The target is a copper chaperone/mercuric ion binding protein from Actinomycetota. The site on it is a largely acidic patch made of two helices and their neighbouring loops, and the binder was a 121-residue nanobody.

Target sequence: MTTTTCSVPEVSCETCKNAIEGAVGQVAGVAAVEVDVPAKTVTVRHDDRVGPDQLVEVIEDQGYDVAGHR

Starting nanobody: EVQLVESGGGLVQPGGSLRLSCAASGFTSSFHLMSWVRQAPGKGLEWVATINVRRGTTDYVDSVKGRFTISRDNAKKSLYLQMNSLRAEDTAVYYCAKSHRGGGELYFAYRGQGTLVTVSS

Co-folded model of the target and the binder:
Amino acid sequence: MTTTTCSVPEVSCETCKNAIEGAVGQVAGVAAVEVDVPAKTVTVRHDDRVGPDQLVEVIEDQGYDVAGHR
Amino acid sequence: EVQLVESGGGLVQPGGSLRLSCAASGFTSSFHLMSWVRQAPGKGLEWVATINVRRGTTDYVDSVKGRFTISRDNAKKSLYLQMNSLRAEDTAVYYCAKSHRGGGELYFAYRGQGTLVTVSS
């Protein structure tokens, strides 16, 4: 299991959090997702089938910019 | 910060056509989900159409399906709304917007000043 944390500066509300968690949580190989609204981060625990670029695309499909990941 | 500038509005007779344009200025090219919304006199904002820029997929409010087409020119980084068979009920200020999904709904994070479309005989 790997943890990827994406910086998502535009996250500002609980409904934003719910959309991102819902979309990321549907990705095969994702075990957990947590959006921290104050920190503007999306933290994803996943297996090796999930790449960081895939997570970025899923978040972008909800309309949010991703500033980076670690 | 994103600046969005709408243009192409005007006065048109029922049954006519207009093409609205939206230009982004500043440093951003991060338009993942873009929408047109409108506000008729004395009413709230109504969503009109959305495009996912990477995937090219589109969606429309039922009242404009078959009459309006949202599109993007990636080379020019411009968003368009082609409006055909216009009706008086389409009279509104039209805005382009960078959209965010939240809880199964669309939210409009940034929008321009708008362009007025008046459909009147």

Numbering runs sequentially along each chain, with no antibody scheme. The target's helices contributed T15, C16, N18, A19, E57, E60, D61 and Q62 to the site, and its loops contributed E10, G63, Y64 and D65. Every structure and every effect on binding below came from computation, not from experiment.

## Round 1: position 33

Once L to R at position 33 was introduced, the nanobody became a weaker predicted binder than the starting design, the first incumbent. In CDR1, L33 had rested against target G63. The variant could not be placed reliably, but I suspect a long, charged side chain was a poor match for the exposed backbone of a glycine.

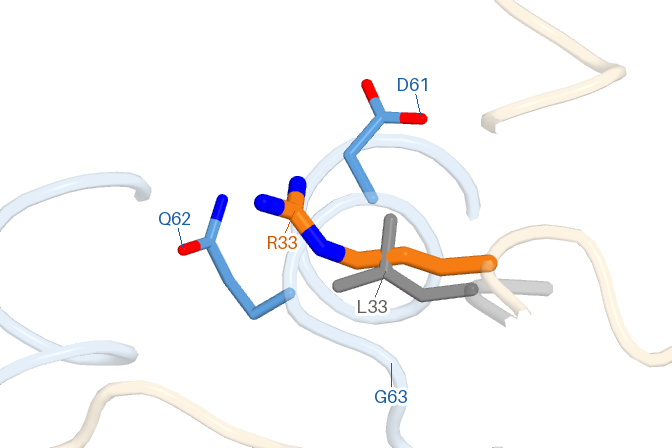
L to R at position 33, overlaid on the incumbent's pose near D61, Q62 and G63, with the old side chain gray, the new one orange and target residues blue. Only one of the repeated predictions is pictured each time, with dashes for its possible hydrogen bonds; the description keeps to bonds found in a majority of the models.

## Round 2: position 52

The edit N to F at position 52 weakened predicted affinity. In CDR2, N52 had hydrogen-bonded to target D61. No trustworthy pose emerged, but phenylalanine cannot make that bond, and a greasy ring probably sat badly beside a carboxylate.

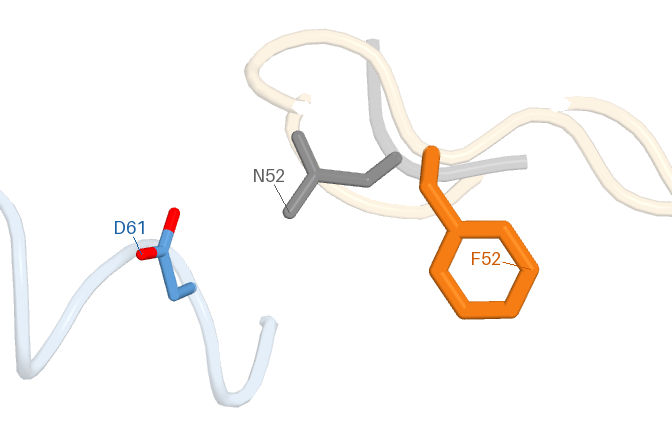
N to F at position 52, with target D61.

## Round 3: positions 54 and 100

With R to Y at position 54 and H to K at position 100, modelled binding suffered. Binder R54 had formed salt bridges with target E60 and D61, while lying against E57 and hydrogen-bonding to its backbone. In CDR3, H100 had hydrogen-bonded to target E10 and packed against E10, G63 and Y64. Losing the arginine's charge was a plausible cost, though the new geometry was uncertain and the two effects could not be separated.

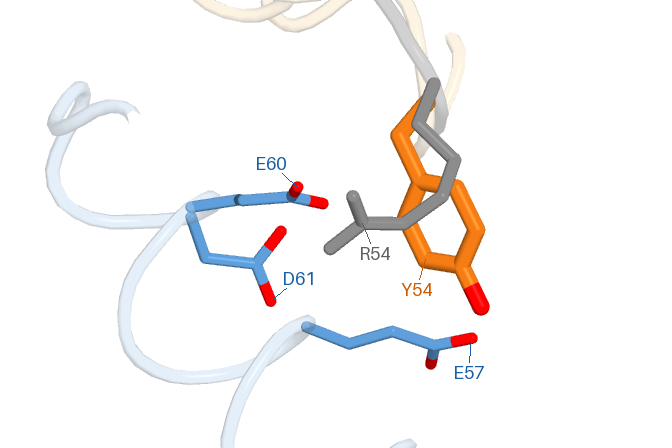
R to Y at position 54, overlaid on the incumbent's pose beside target E57, E60 and D61.

## Round 4: positions 100 and 102

As I read it, H to R at position 100 plus G to Y at position 102 was a loss for predicted binding. Binder G102 had only grazed target T15, C16 and A19. Two larger side chains may have crowded CDR3 against the target, but there was no dependable pose to check that against.

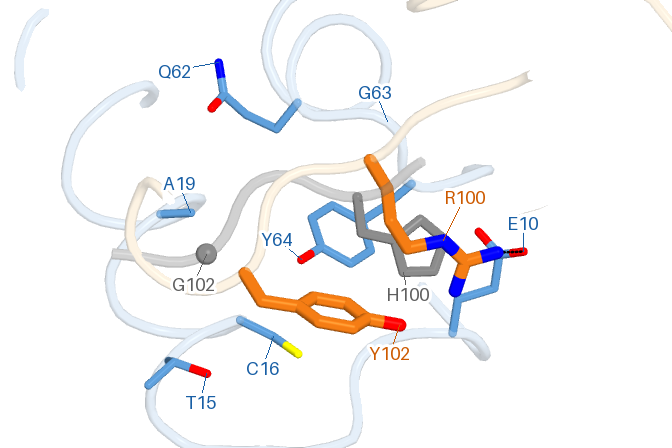
H to R at position 100 and G to Y at position 102, with target residues including E10, T15, C16 and Y64.

## Round 5: positions 55 and 99

When R to N at position 55 and S to Q at position 99 went in, binding was predicted to weaken. Binder R55 had leaned on target D61 and formed a salt bridge with it, whereas S99 had hardly reached target Q62 and G63. The variant's placement was unresolved. I suspect the missing charge, though the larger glutamine could also have mattered.

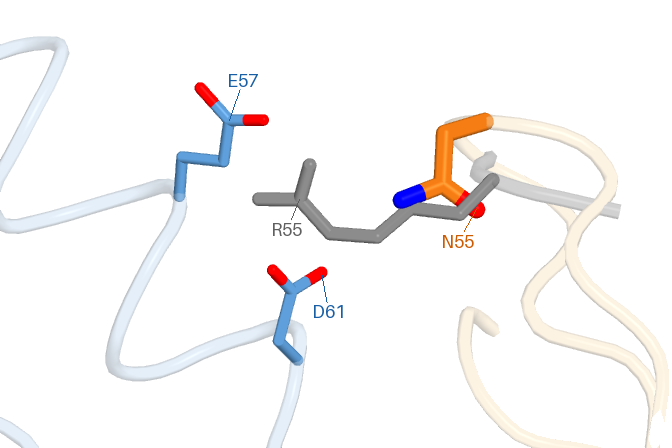
R to N at position 55, with target E57 and D61.

## Round 6: positions 98 and 100

Once K to Y at position 98 and H to N at position 100 were introduced, the nanobody became a far weaker binder in the model. Its K98 had made salt bridges with target E10 and D65 and a hydrogen bond to the G63 backbone. The new contacts could not be assigned, but both partners of target E10 had been replaced at once, which may explain the size of the drop.

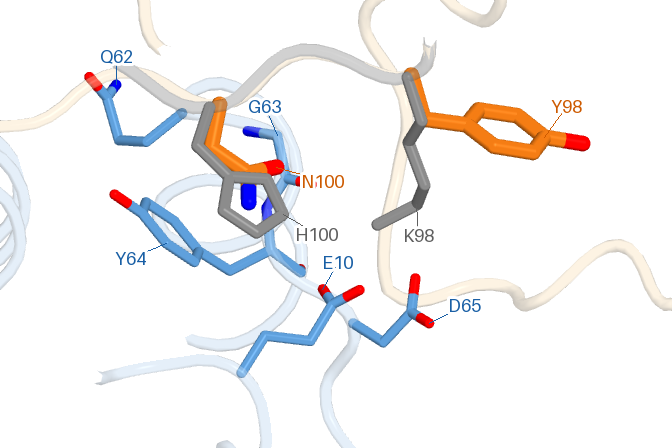
K to Y at position 98 and H to N at position 100, overlaid on the incumbent's pose near target E10, G63, Y64 and D65.

## Round 7: positions 55 and 100

Pairing R to Y at position 55 with H to T at position 100 lowered computed affinity, and the variant had no convincing pose. Tyrosine cannot replace a salt bridge to target D61, and threonine may have been too short to cover target E10, G63 and Y64 as histidine had.

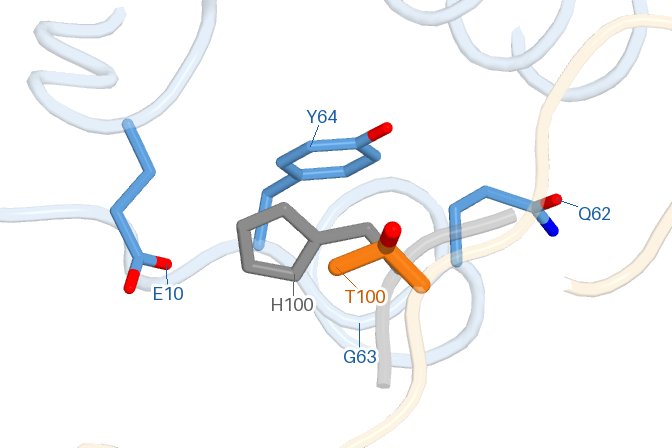
H to T at position 100, with target E10, Q62, G63 and Y64.

## Round 8: positions 30 and 55

As for S to G at position 30 with R to G at position 55, predicted binding suffered. Binder S30 had merely brushed target D65, so giving up the salt bridge from R55 to target D61 seemed the likelier cost. Two new glycines could also have loosened the loops, but the structure was too uncertain to say.

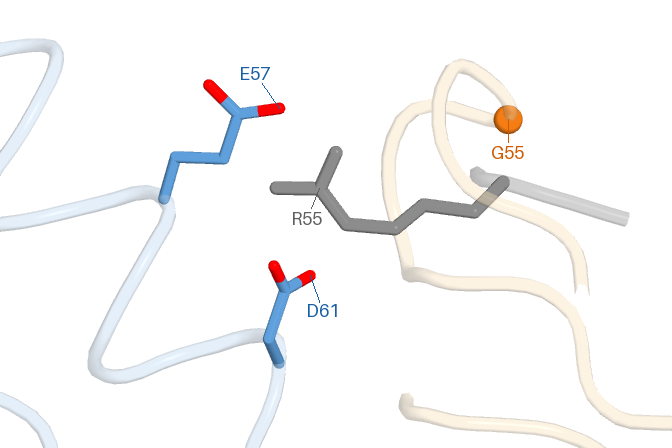
R to G at position 55, with target E57 and D61.

## Round 9: positions 56 and 100

The way I see it, G to D at position 56 plus H to Y at position 100 was a loss for modelled binding. Binder G56 had made no consistent contact with the target, and the variant could not be positioned with confidence. An added negative charge near an acidic site could have hurt, as could the larger ring at 100.

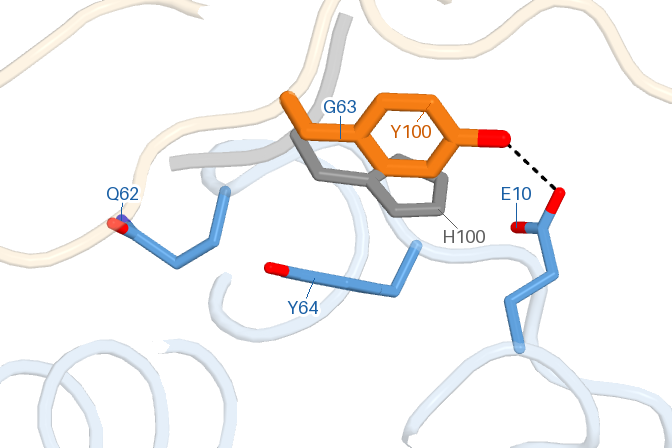
H to Y at position 100, with target E10, Q62, G63 and Y64.

## Round 10: positions 52 and 55

With N to A at position 52 and R to F at position 55 in the nanobody, binding was expected to weaken. Both original side chains had engaged target D61, one by hydrogen bond and one by salt bridge. No reliable pose was available, but two nonpolar replacements presumably left that carboxylate short of partners.

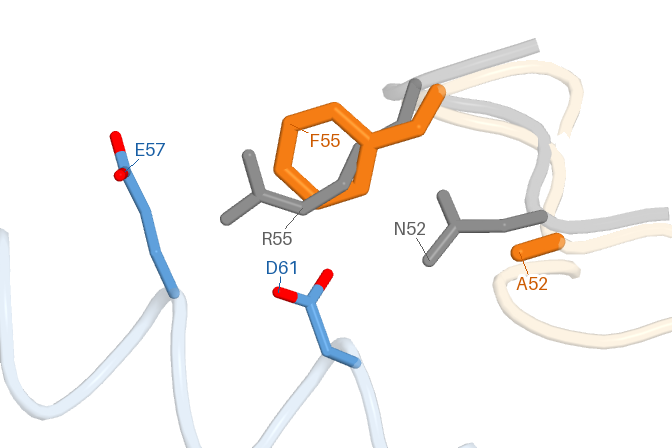
N to A at position 52 and R to F at position 55, with target E57 and D61.

## Round 11: position 99

Once S to T at position 99 was introduced, the nanobody became a tighter predicted binder and the new incumbent. Like the serine, T99 only skimmed target Q62 and G63, so the contacts did not explain the gain. The branched side chain may have steadied CDR3.

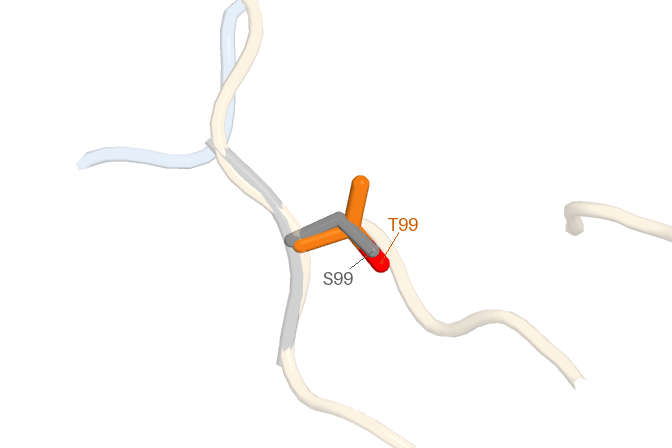
S to T at position 99, with no target residue near enough to draw.

## Round 12: positions 52 and 100

Added to the T99 incumbent, N to Y at position 52 and H to K at position 100 weakened predicted affinity. The old residues had hydrogen-bonded to target D61 and E10, respectively, and the new ones could not be placed with confidence. The result fitted round 2, where an aromatic ring at 52 had been unfavorable by itself.

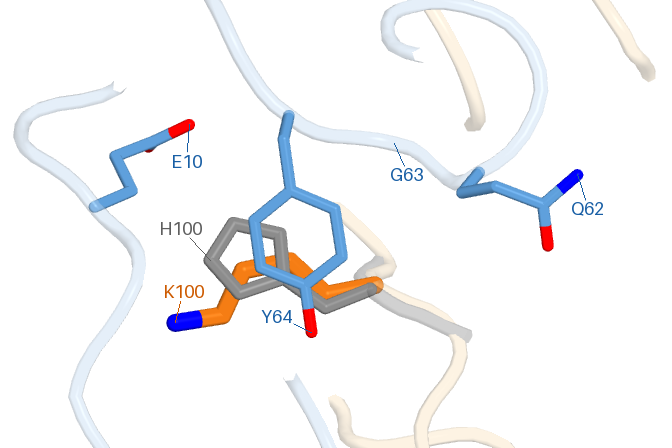
H to K at position 100, with target E10, Q62, G63 and Y64.

## Round 13: position 103

With G to F at position 103, computed binding was about the same. In the incumbent, G103 had only light contact with target T15 and A19. F103 packed against target T15 and N18 and made a backbone-to-backbone hydrogen bond with T15. Meanwhile, target G63 lost its hydrogen bond from binder K98 and its packing with H100. The gains and losses may have cancelled, and the edit was not kept.

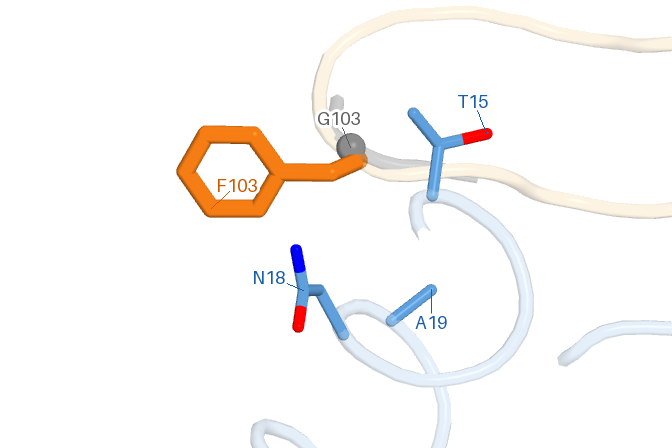
G to F at position 103, with target T15, N18 and A19.

## Round 14: positions 29 and 54

To my eye, S to T at position 29 plus R to Q at position 54 was a loss for predicted binding. Binder residue 29 just grazed target D65 both before and after. Q54, however, kept only a faint contact with target E60, giving up the arginine's salt bridges to E60 and D61 and its hold on E57. That pointed to position 54, although the edit was not tried alone.

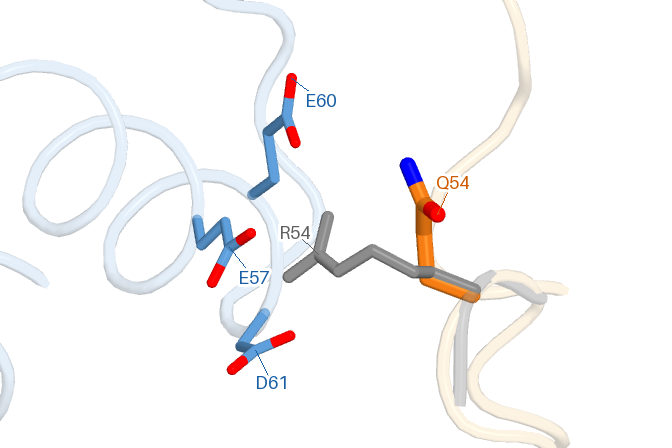
R to Q at position 54, with target E57, E60 and D61.

## Round 15: positions 33 and 110

When L to Y at position 33 and Y to R at position 110 were introduced, binding was predicted to weaken sharply. The incumbent's L33 had nestled against target Q62 and G63, while its Y110 had scarcely reached target E10. No credible pose resulted. As in round 1, a larger residue may not have fitted at 33, though the change at 110 could also have disturbed CDR3.

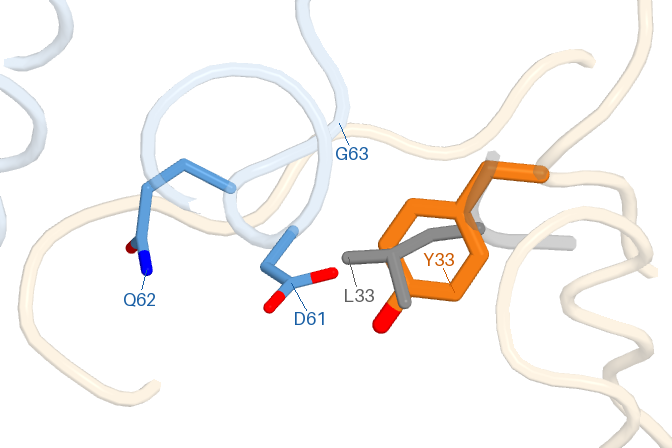
L to Y at position 33, with target D61, Q62 and G63.

## Round 16: positions 100 and 102

Once H to M at position 100 and G to A at position 102 went in, the nanobody became a tighter binder in the model, and both edits joined T99 in the incumbent. M100 gave up the hydrogen bond to target E10 but still packed against E10, G63 and Y64. A102 settled against target T15 and C16, where glycine had only brushed T15 and A19. Flexible methionine plausibly preserved the fit while the new methyl group extended it, but neither edit could be credited alone.

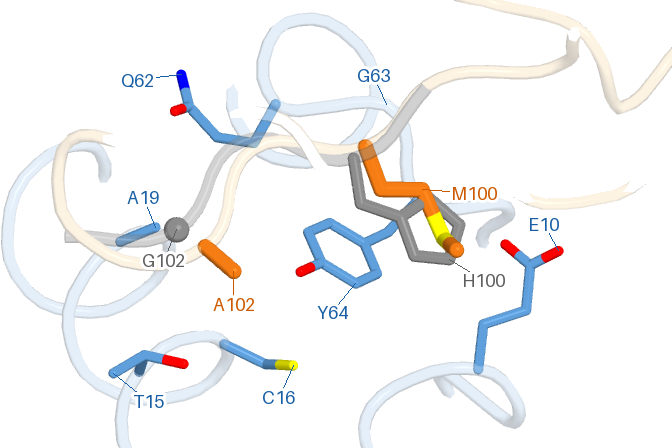
H to M at position 100 and G to A at position 102, with target residues including E10, T15, C16, G63 and Y64.

## Round 17: position 102

The edit A to P at position 102 greatly weakened predicted affinity. Alanine had sat against target T15 and C16, while the proline variant had no reliable placement. Proline restricts the backbone and removes its amide hydrogen, so it may have denied CDR3 the shape it needed.

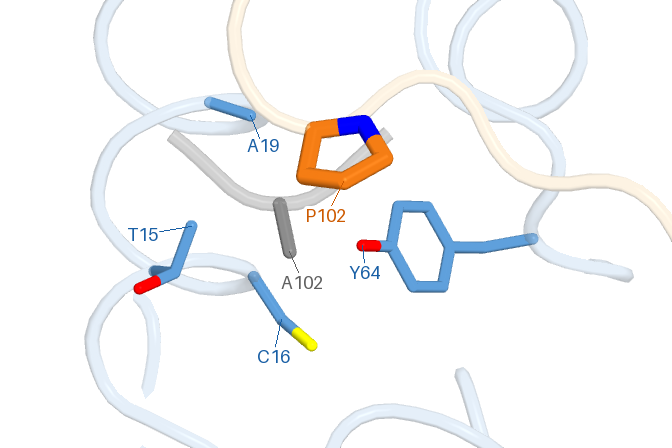
A to P at position 102, with target T15, C16, A19 and Y64.

## Round 18: positions 31 and 102

With F to L at position 31 and A to V at position 102, modelled binding improved, and both edits were kept. Binder residue 31 had no steady target contact in either form. V102 lay against target T15 and C16, as alanine had. The contacts alone did not explain the gain: valine may have filled that space better, but an indirect effect from L31 remained possible.

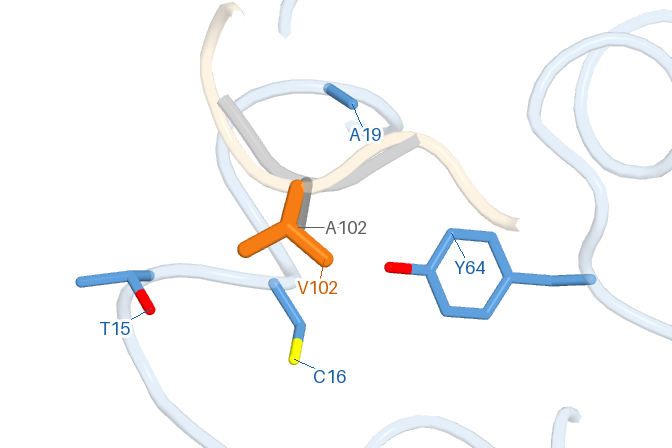
A to V at position 102, with target T15, C16, A19 and Y64.

## The design and the site

The overall best was the round 18 design, with far better predicted binding than the start. It carried F to L at position 31, S to T at position 99, H to M at position 100 and G to V at position 102.

Final nanobody: EVQLVESGGGLVQPGGSLRLSCAASGFTSSLHLMSWVRQAPGKGLEWVATINVRRGTTDYVDSVKGRFTISRDNAKKSLYLQMNSLRAEDTAVYYCAKTMRVGGELYFAYRGQGTLVTVSS

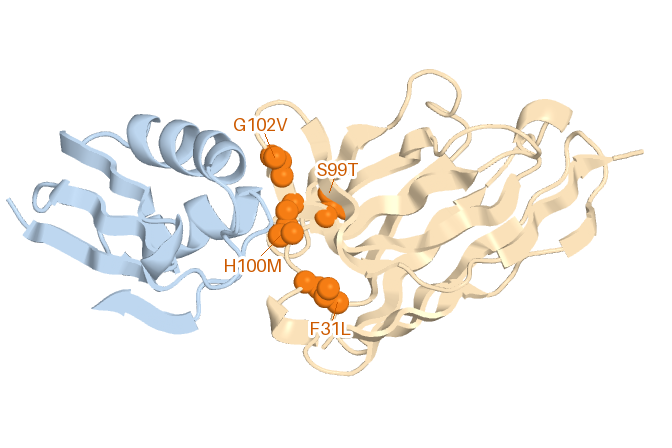
The whole final complex, with the target pale blue, the binder pale orange and the side chains that differ from the start as orange spheres.

The final interface was modelled with moderate confidence. At the target's acidic helix, the predictions favored positive charge and hydrogen-bond donors from CDR2: R54 for target E57, E60 and D61, with N52 and R55 converging on D61. They also favored lysine at binder position 98, which ended with a salt bridge to target E10, although it was only ever replaced as part of a pair.

Along the target's Q62 to D65 stretch, binder S30, H32 and L33 supplied packing, H32 hydrogen-bonded to target D65, and the R101 backbone bonded to target Q62 and Y64. H32 and R101 were never varied. Elsewhere in CDR3, the predictions favored threonine at 99, methionine at 100 across target E10, G63 and Y64, and a compact nonpolar residue such as valine at 102 against target T15 and C16.

They disfavored proline at 102, aromatics at 52, arginine or tyrosine at 33, and every variant that removed the positive charge at 54, 55 or 98. In short, the predictions favored keeping charged and polar partners on the target's carboxylates and fitting modest hydrophobic side chains against the surface beside them.